# Shaping a minibinder against a LysR family regulator

The target is a LysR family transcriptional regulator from Mitsuaria sp. TWR114, or possibly one domain of it. Its binding site is a leucine-rich surface formed mainly by two helices, an adjoining loop and the start of the chain.

Target sequence: MSLRHARVLLALRDTGNISAAADLLHVTQPAVSKTLAELEQGLGQTLFVRRGRNMQPTPLGRRLLVLAGKLDADLQRPPAMSPRWCAARPARCASVRPTQRSHACCPSRSPR

Starting binder, 63 residues: PDVDFSKWSRRALESFIAHARELLRFLRGMLAGRGNNSPPGRSIVRGIEDLLRGAERALAALN

Predicted starting complex, target first:
Amino acid sequence: MSLRHARVLLALRDTGNISAAADLLHVTQPAVSKTLAELEQGLGQTLFVRRGRNMQPTPLGRRLLVLAGKLDADLQRPPAMSPRWCAARPARCASVRPTQRSHACCPSRSPR
Amino acid sequence: PDVDFSKWSRRALESFIAHARELLRFLRGMLAGRGNNSPPGRSIVRGIEDLLRGAERALAALN
């Protein structure tokens, strides 16, 4: 399974049909259909079924989409992302030296 | 493959590695049920394995 396969699966989930997925990905409908078929044949499992005008994921397809979506989200996010408020450095966080007990500006500051 | 992990933070690499390992476990589980010795089955996991190896190498370089 390549990143191209993951992108096709996620586009089909988001659009519900081959034509719209092809438009979203800027490729041809045969390219989308071929990519899906390659994956289903390699796994020996059906991942999408036609329901009326739309394609819907099978139970196995839904599991794969969850996992592929996590990986895709990592790839879409800027790599050097830090917590935004830590990047802004509230004055209270800036003075954690030399004390480790002054409440951290991070989530675990209060006793439970 | 084409992902440049050299600019990724430790946190981003650790997240990607965890997600890639989870996906590989799922794919290998499906292929084991079908006899995963076939070339198409091995091809399915190869792309994710290569990405995982690249991310692990980048994380090791940060350590």

Every structure and binding outcome here comes from prediction, and none from measurement.

The binder's first helix lies along the target from Leu60 to Leu75 and reaches across to Leu43, while its second helix meets target Leu3, Leu39, Gly42 and Leu43. Each variant changes the binder and is compared with the baseline, the best design so far. Changes carry forward only where a new baseline is named.

## Along the binder's helices

What happens when leucine 27 goes to alanine and isoleucine 48 to leucine? Leu27 rests on target Leu43, and Ile48 grazes target Leu71. The variant is predicted to bind worse. Ala27 hardly reaches Leu43, although binder Leu48 and Leu23 both meet target Met1. Lost hydrophobic cover over Leu43 may outweigh those gains.

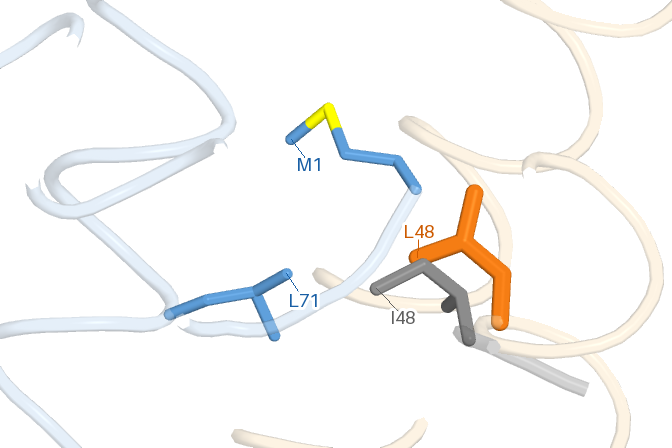
Isoleucine 48 to leucine near target Met1 and Leu71, with the old side chain gray, the new one orange and target residues blue. In every panel, a dashed line is a polar contact in that particular model; some don't hold up in repeat predictions, and the text doesn't count them.

How does leucine 23 to serine fare? Leu23 sits against target Leu67. The calculation disfavors the change. Ser23 only skims target Arg63 and Leu67, and the binder moves, making some new contacts but losing others with target Asp74 and Leu75. A small polar side chain probably covers Leu67 poorly.

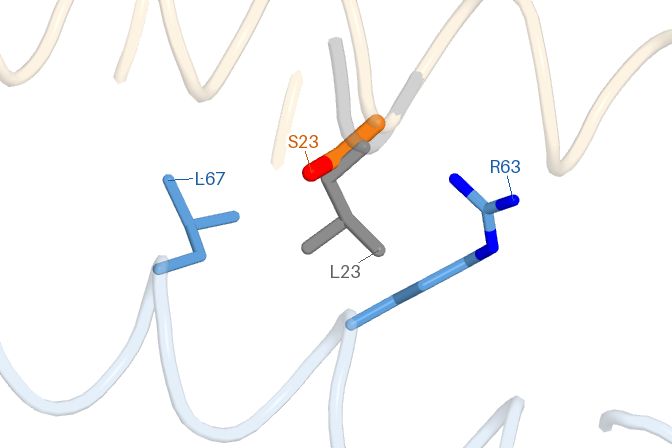
Leucine 23 to serine near target Arg63 and Leu67, with the old binder overlaid on the new pose.

What about phenylalanine 16 to tyrosine with leucine 31 to phenylalanine? Phe16 touches target Leu71, Asp74 and Leu75, and Leu31 touches target Leu43. This pair is predicted to bind more weakly. Both replacements keep those partners, but binder Leu51 leaves target Leu3. Added bulk at either position may disturb the fit.

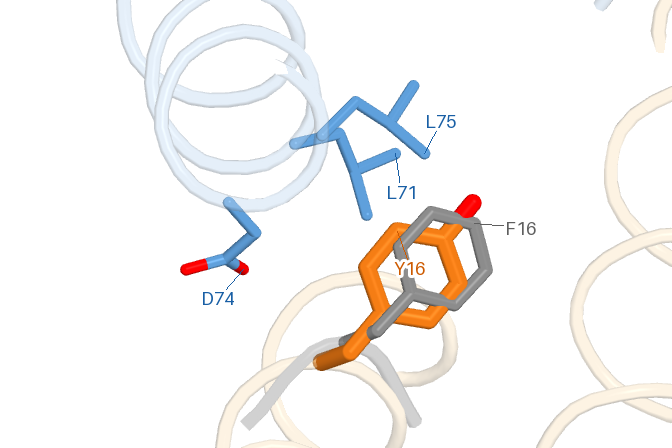
Phenylalanine 16 to tyrosine beside target Leu71, Asp74 and Leu75.

What follows from alanine 12 to serine and histidine 19 to proline? Ala12 has no consistent partner, while His19 lies against target Lys70 and hydrogen-bonds to Asp74. The combination is predicted to be severely damaging. Pro19 meets target Leu71 instead, binder Ser15 loses its bond to Asp74, and binder Glu22 loses its salt bridge to Lys70. Proline, lacking a backbone amide hydrogen, may distort the helix, though it is not tested alone.

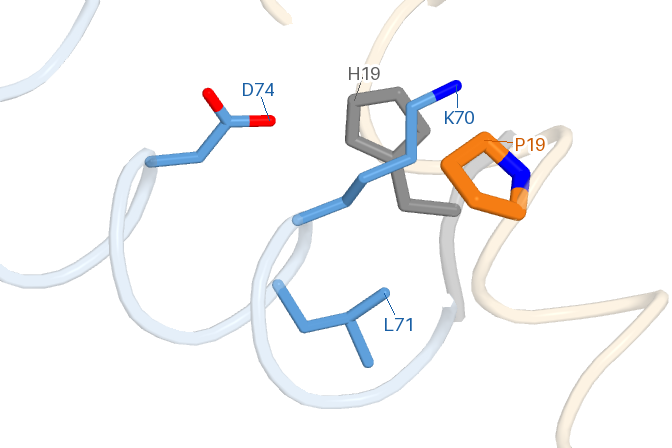
Histidine 19 to proline beside target Lys70, Leu71 and Asp74.

How do phenylalanine 26 to isoleucine and glycine 47 to isoleucine compare with the baseline? Phe26 spans target Leu60, Arg63, Leu64 and Leu67, and Gly47 brushes target Met1. The variant is predicted to bind far worse. The binder cannot be placed reliably, so there are no new contacts to interpret. Losing the ring or crowding the space beside glycine could each contribute.

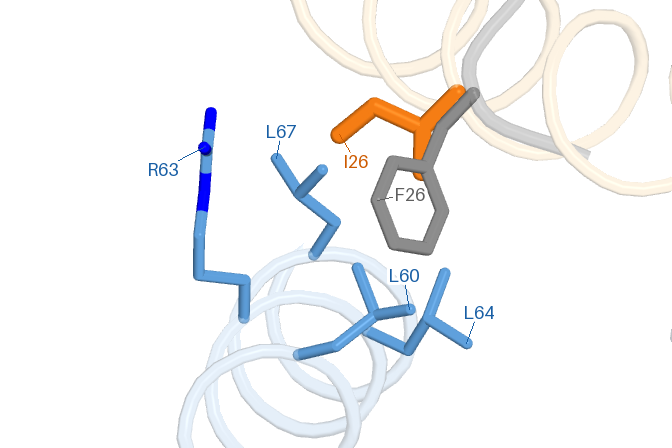
Phenylalanine 26 to isoleucine, with target Leu60, Arg63, Leu64 and Leu67.

## The ends of the interface

What comes of tryptophan 8 to tyrosine and proline 40 to lysine? Trp8, in the opening loop, leans on target Leu75, while Pro40, in the second helix, grazes target Gly42. The variant is predicted to bind better and becomes the baseline. Tyr8 keeps Leu75, Lys40 hydrogen-bonds to target Gln41, and binder Val3 gains target Leu3. Added contacts at both ends may explain the gain, which could come from either change.

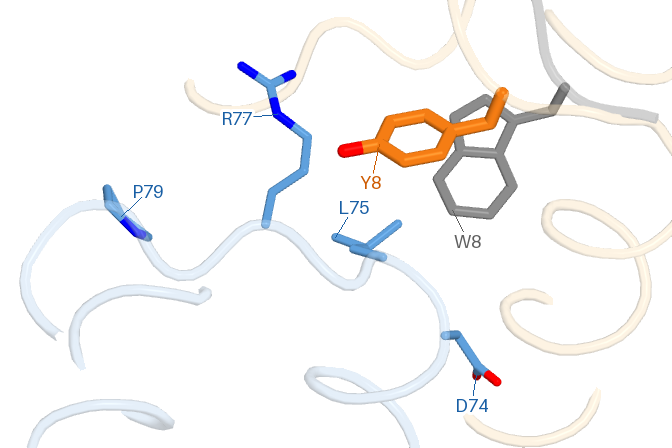
Tryptophan 8 to tyrosine near target Asp74, Leu75, Arg77 and Pro79.

What if histidine 19 goes to glutamate and leucine 51 to tyrosine? His19 engages target Lys70 and Asp74, and Leu51, in the second helix, touches target Leu3. The calculation favors this pair, making it the new baseline. The binder resettles, with Glu19 against target Val66 and Lys70, and Tyr51 against target Ser2 and Leu71 while bonding to the Leu3 backbone. Contacts with Asp74 give way to hydrogen bonds from binder Tyr8 and Ser15 to Lys70. Glutamate plausibly suits the positive lysine, and tyrosine offers a hydroxyl that leucine lacks.

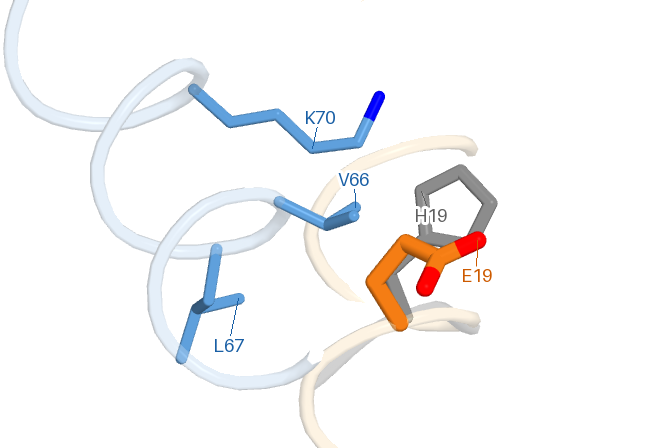
Histidine 19 to glutamate near target Val66, Leu67 and Lys70, with the old binder overlaid on the new pose.

## Around target Leu43

How do alanine 20 to glycine and methionine 30 to histidine fare? In the first helix, Ala20 skims target Leu67, and Met30 covers target Leu43, Gln45 and Leu60. Weaker binding is predicted. His30 keeps Gln45 and bonds to the Leu43 backbone but leaves Leu60, and binder Lys40 loses its bond to target Gln41. Methionine may fit between the leucines better, and glycine may loosen the helix.

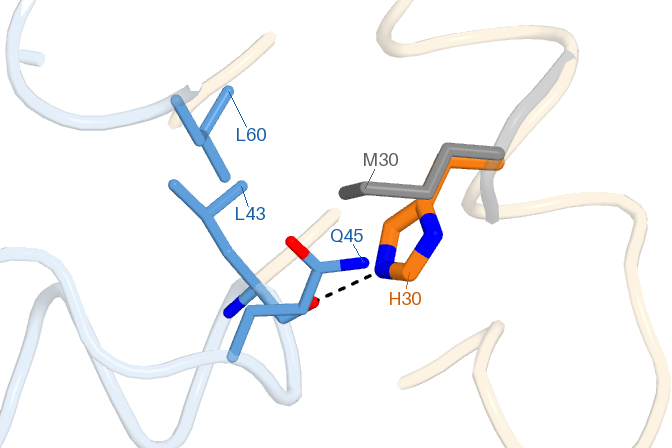
Methionine 30 to histidine among target Leu43, Gln45 and Leu60.

What is the effect of arginine 11 to histidine with arginine 34 to valine? Arg11 has no lasting partner, and Arg34, late in the first helix, hydrogen-bonds to the target's Leu43 backbone. The pair is predicted to be tolerated, with binding about unchanged. His11 just reaches target Val96, and Val34 loses contact, so that hydrogen bond appears dispensable.

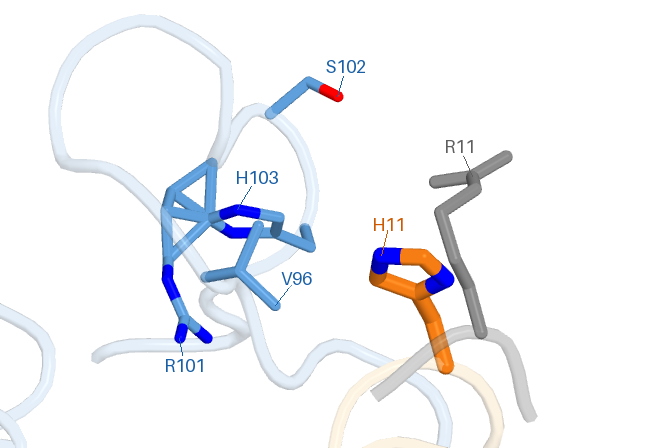
Arginine 11 to histidine near target Val96, Arg101, Ser102 and His103.

And arginine 11 to asparagine with isoleucine 44 to lysine? Arg11 stays clear of the interface, whereas Ile44, in the second helix, nestles among target Met1, Leu39, Gly42 and Leu43. The calculation strongly disfavors this variant. Asn11 finds no partner. Lys44 retains a backbone bond to Met1 and contact with Leu39, but turns from Gly42 and Leu43 toward target His5 and Glu38. A charge in this hydrophobic niche is the likelier cause.

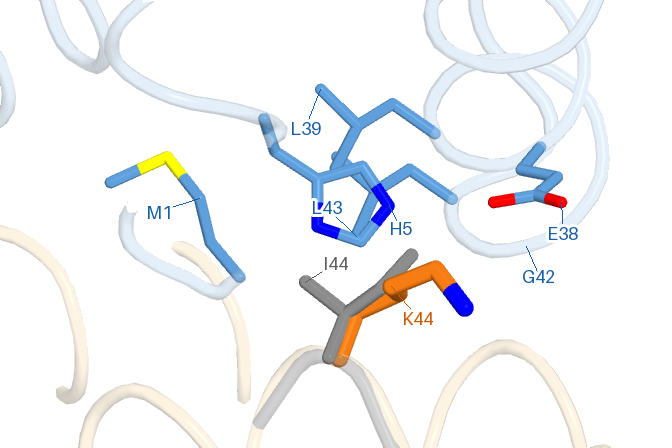
Isoleucine 44 to lysine among target Met1, His5, Glu38, Leu39, Gly42 and Leu43.

## Between target Leu60 and Gly42

What does phenylalanine 26 to tyrosine do? In this baseline, Phe26 lies on target Leu60 and Arg63. Predicted binding stays about the same. Tyr26 holds Leu60 without Arg63, suggesting that either aromatic ring serves.

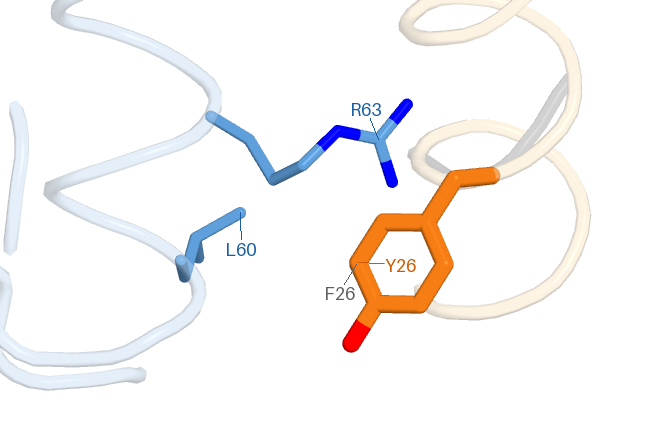
Phenylalanine 26 to tyrosine beside target Leu60 and Arg63.

How does glycine 41 to alanine turn out? Gly41, in the second helix, lightly touches target Gly42. The change is predicted to be advantageous and enters the baseline. Ala41 touches just as lightly, but binder Asn36 now bonds to the Gly42 backbone, and binder Lys40 settles against that residue. Alanine favors helices more than glycine does, so it may steady its neighbors.

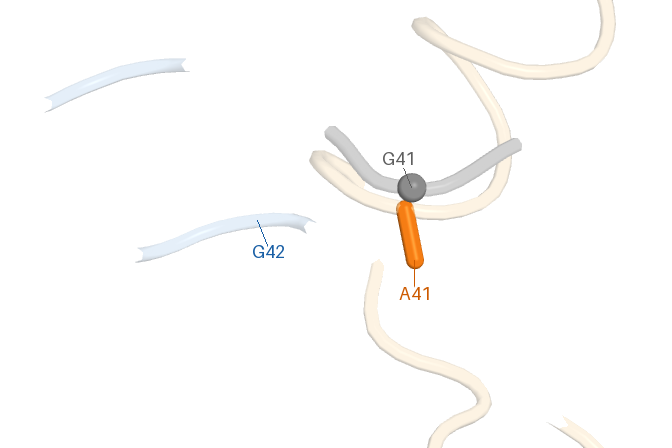
Glycine 41 to alanine beside target Gly42.

What results from leucine 31 to histidine and arginine 34 to glutamine? Leu31 rests on target Leu43, and Arg34 now brushes target Gln45. The variant is predicted to bind much more weakly. Both new residues make only glancing contacts around Leu43, although binder Leu27 closes against it. Since valine is tolerated at position 34, the polar ring at 31 is the stronger suspect.

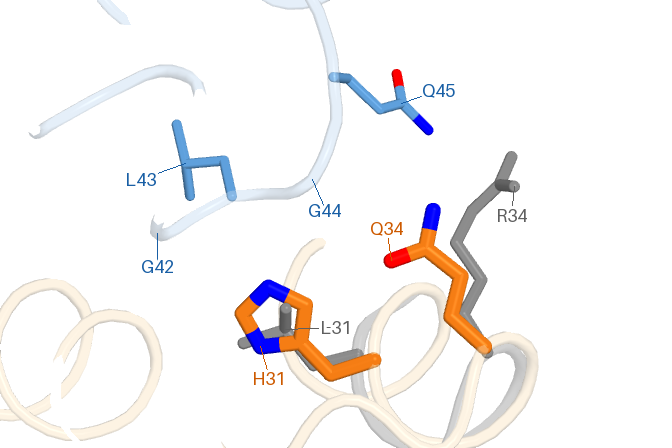
Leucine 31 to histidine and arginine 34 to glutamine near target Gly42, Leu43, Gly44 and Gln45.

Where does phenylalanine 26 to leucine leave the design? Phe26 still contacts target Leu60 and Arg63. The calculation disfavors the change. Leu26 keeps only Arg63, probably because it lacks the ring's reach toward Leu60.

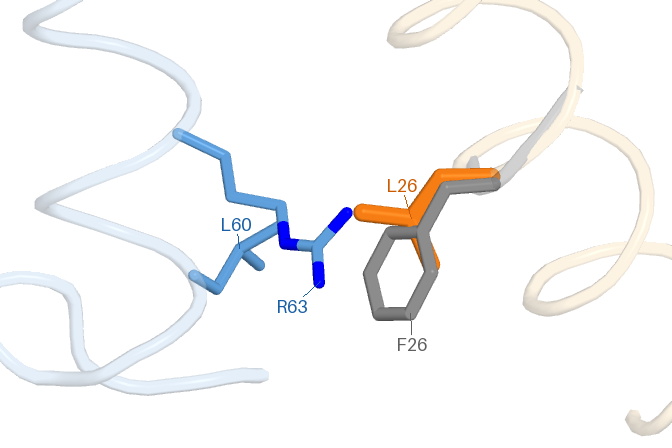
Phenylalanine 26 to leucine beside target Leu60 and Arg63.

## Along the target's Lys70 helix

What happens with glutamate 19 to histidine and leucine 23 to isoleucine? Glu19 meets target Val66, Leu67 and Lys70, and Leu23 meets target Arg63, Leu64 and Leu67. This variant is predicted to bind worse. His19 bonds to target Asp74 again, Ile23 trades Arg63 for target Met1 and Leu71, and binder Tyr8 abandons its bonds to the Lys70 and Leu71 backbone for target Leu75. The binder seems to slide toward its earlier placement, though either change could drive this.

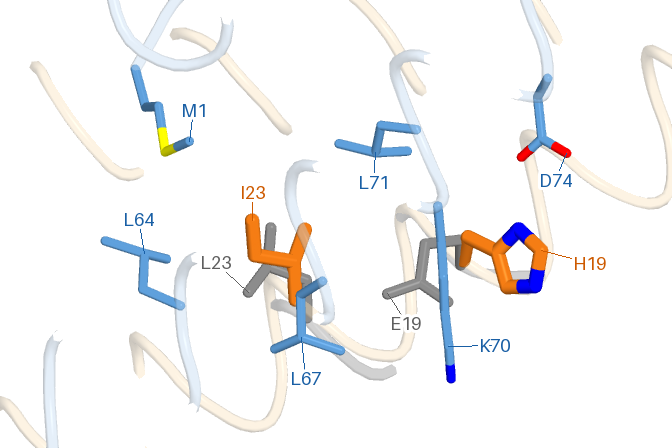
Glutamate 19 to histidine and leucine 23 to isoleucine near target Leu67, Lys70, Leu71 and Asp74, with the old binder overlaid on the new pose.

How does phenylalanine 26 to tyrosine fare alongside lysine 40 to glutamate? Phe26 covers target Leu60 and Arg63, while Lys40 bonds to target Gln41 and touches Gly42. The calculation finds little difference. Tyr26 keeps both partners, and Glu40 merely grazes Gly42. The Gln41 bond seems inessential, although new contacts from the binder's opening loop may compensate.

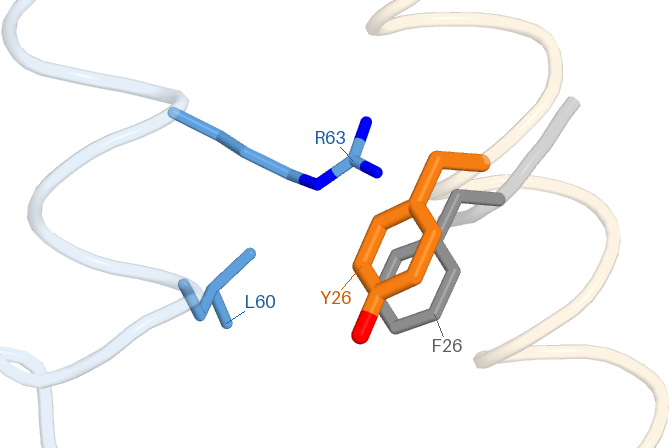
Phenylalanine 26 to tyrosine, with target Leu60 and Arg63.

What about valine 3 to asparagine with glutamate 19 to leucine? Val3, in the opening loop, touches target Leu3, and Glu19 lies along target Val66, Leu67 and Lys70. Far worse binding is predicted. No dependable arrangement of the complex emerges, so contacts cannot explain the result. Losing either a hydrophobic partner for Leu3 or a negative charge near Lys70 could matter.

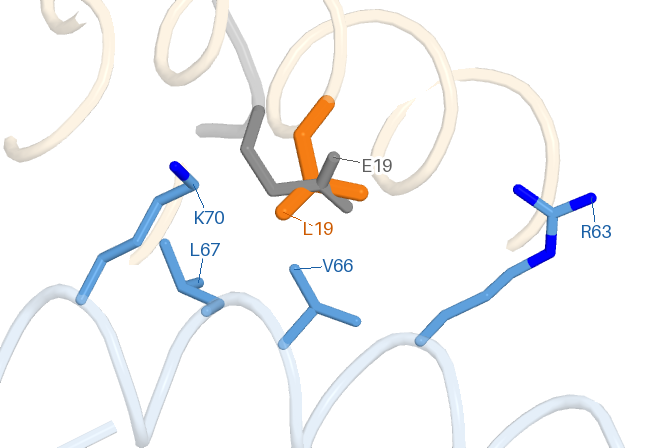
Glutamate 19 to leucine, with target Arg63, Val66, Leu67 and Lys70.

## The whole interface

The best design carries tryptophan 8 to tyrosine, histidine 19 to glutamate, proline 40 to lysine, glycine 41 to alanine and leucine 51 to tyrosine. It is predicted to bind far better than the start, with a confidently modelled interface.

Its sequence: PDVDFSKYSRRALESFIAEARELLRFLRGMLAGRGNNSPKARSIVRGIEDYLRGAERALAALN

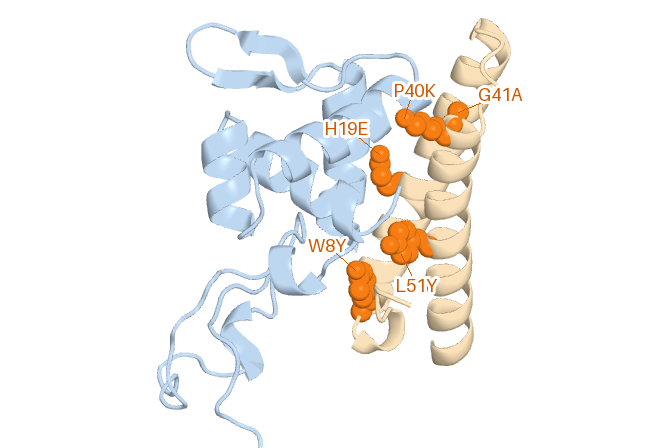
The final complex, with the target pale blue, the binder pale orange and side chains that differ from the start as orange spheres.

The predictions favor a binder with a hydrophobic center: Phe16 and Leu23 against target Leu67, an aromatic ring at position 26 reaching target Leu60, and Met30, Leu31 and Ile44 around target Leu43. Around that center, they favor Tyr8 and Glu19 by target Lys70, Tyr51 bonding to the target's Leu3 backbone, and helix-forming alanine at position 41. Binder positions 11, 34 and 40 appear more forgiving.

The calculation disfavors serine at binder position 23 and leucine at 26. Less certainly, because the evidence comes from paired changes, it also argues against polar or charged side chains facing target Leu43, and against proline or glycine in the middle of the binder's first helix.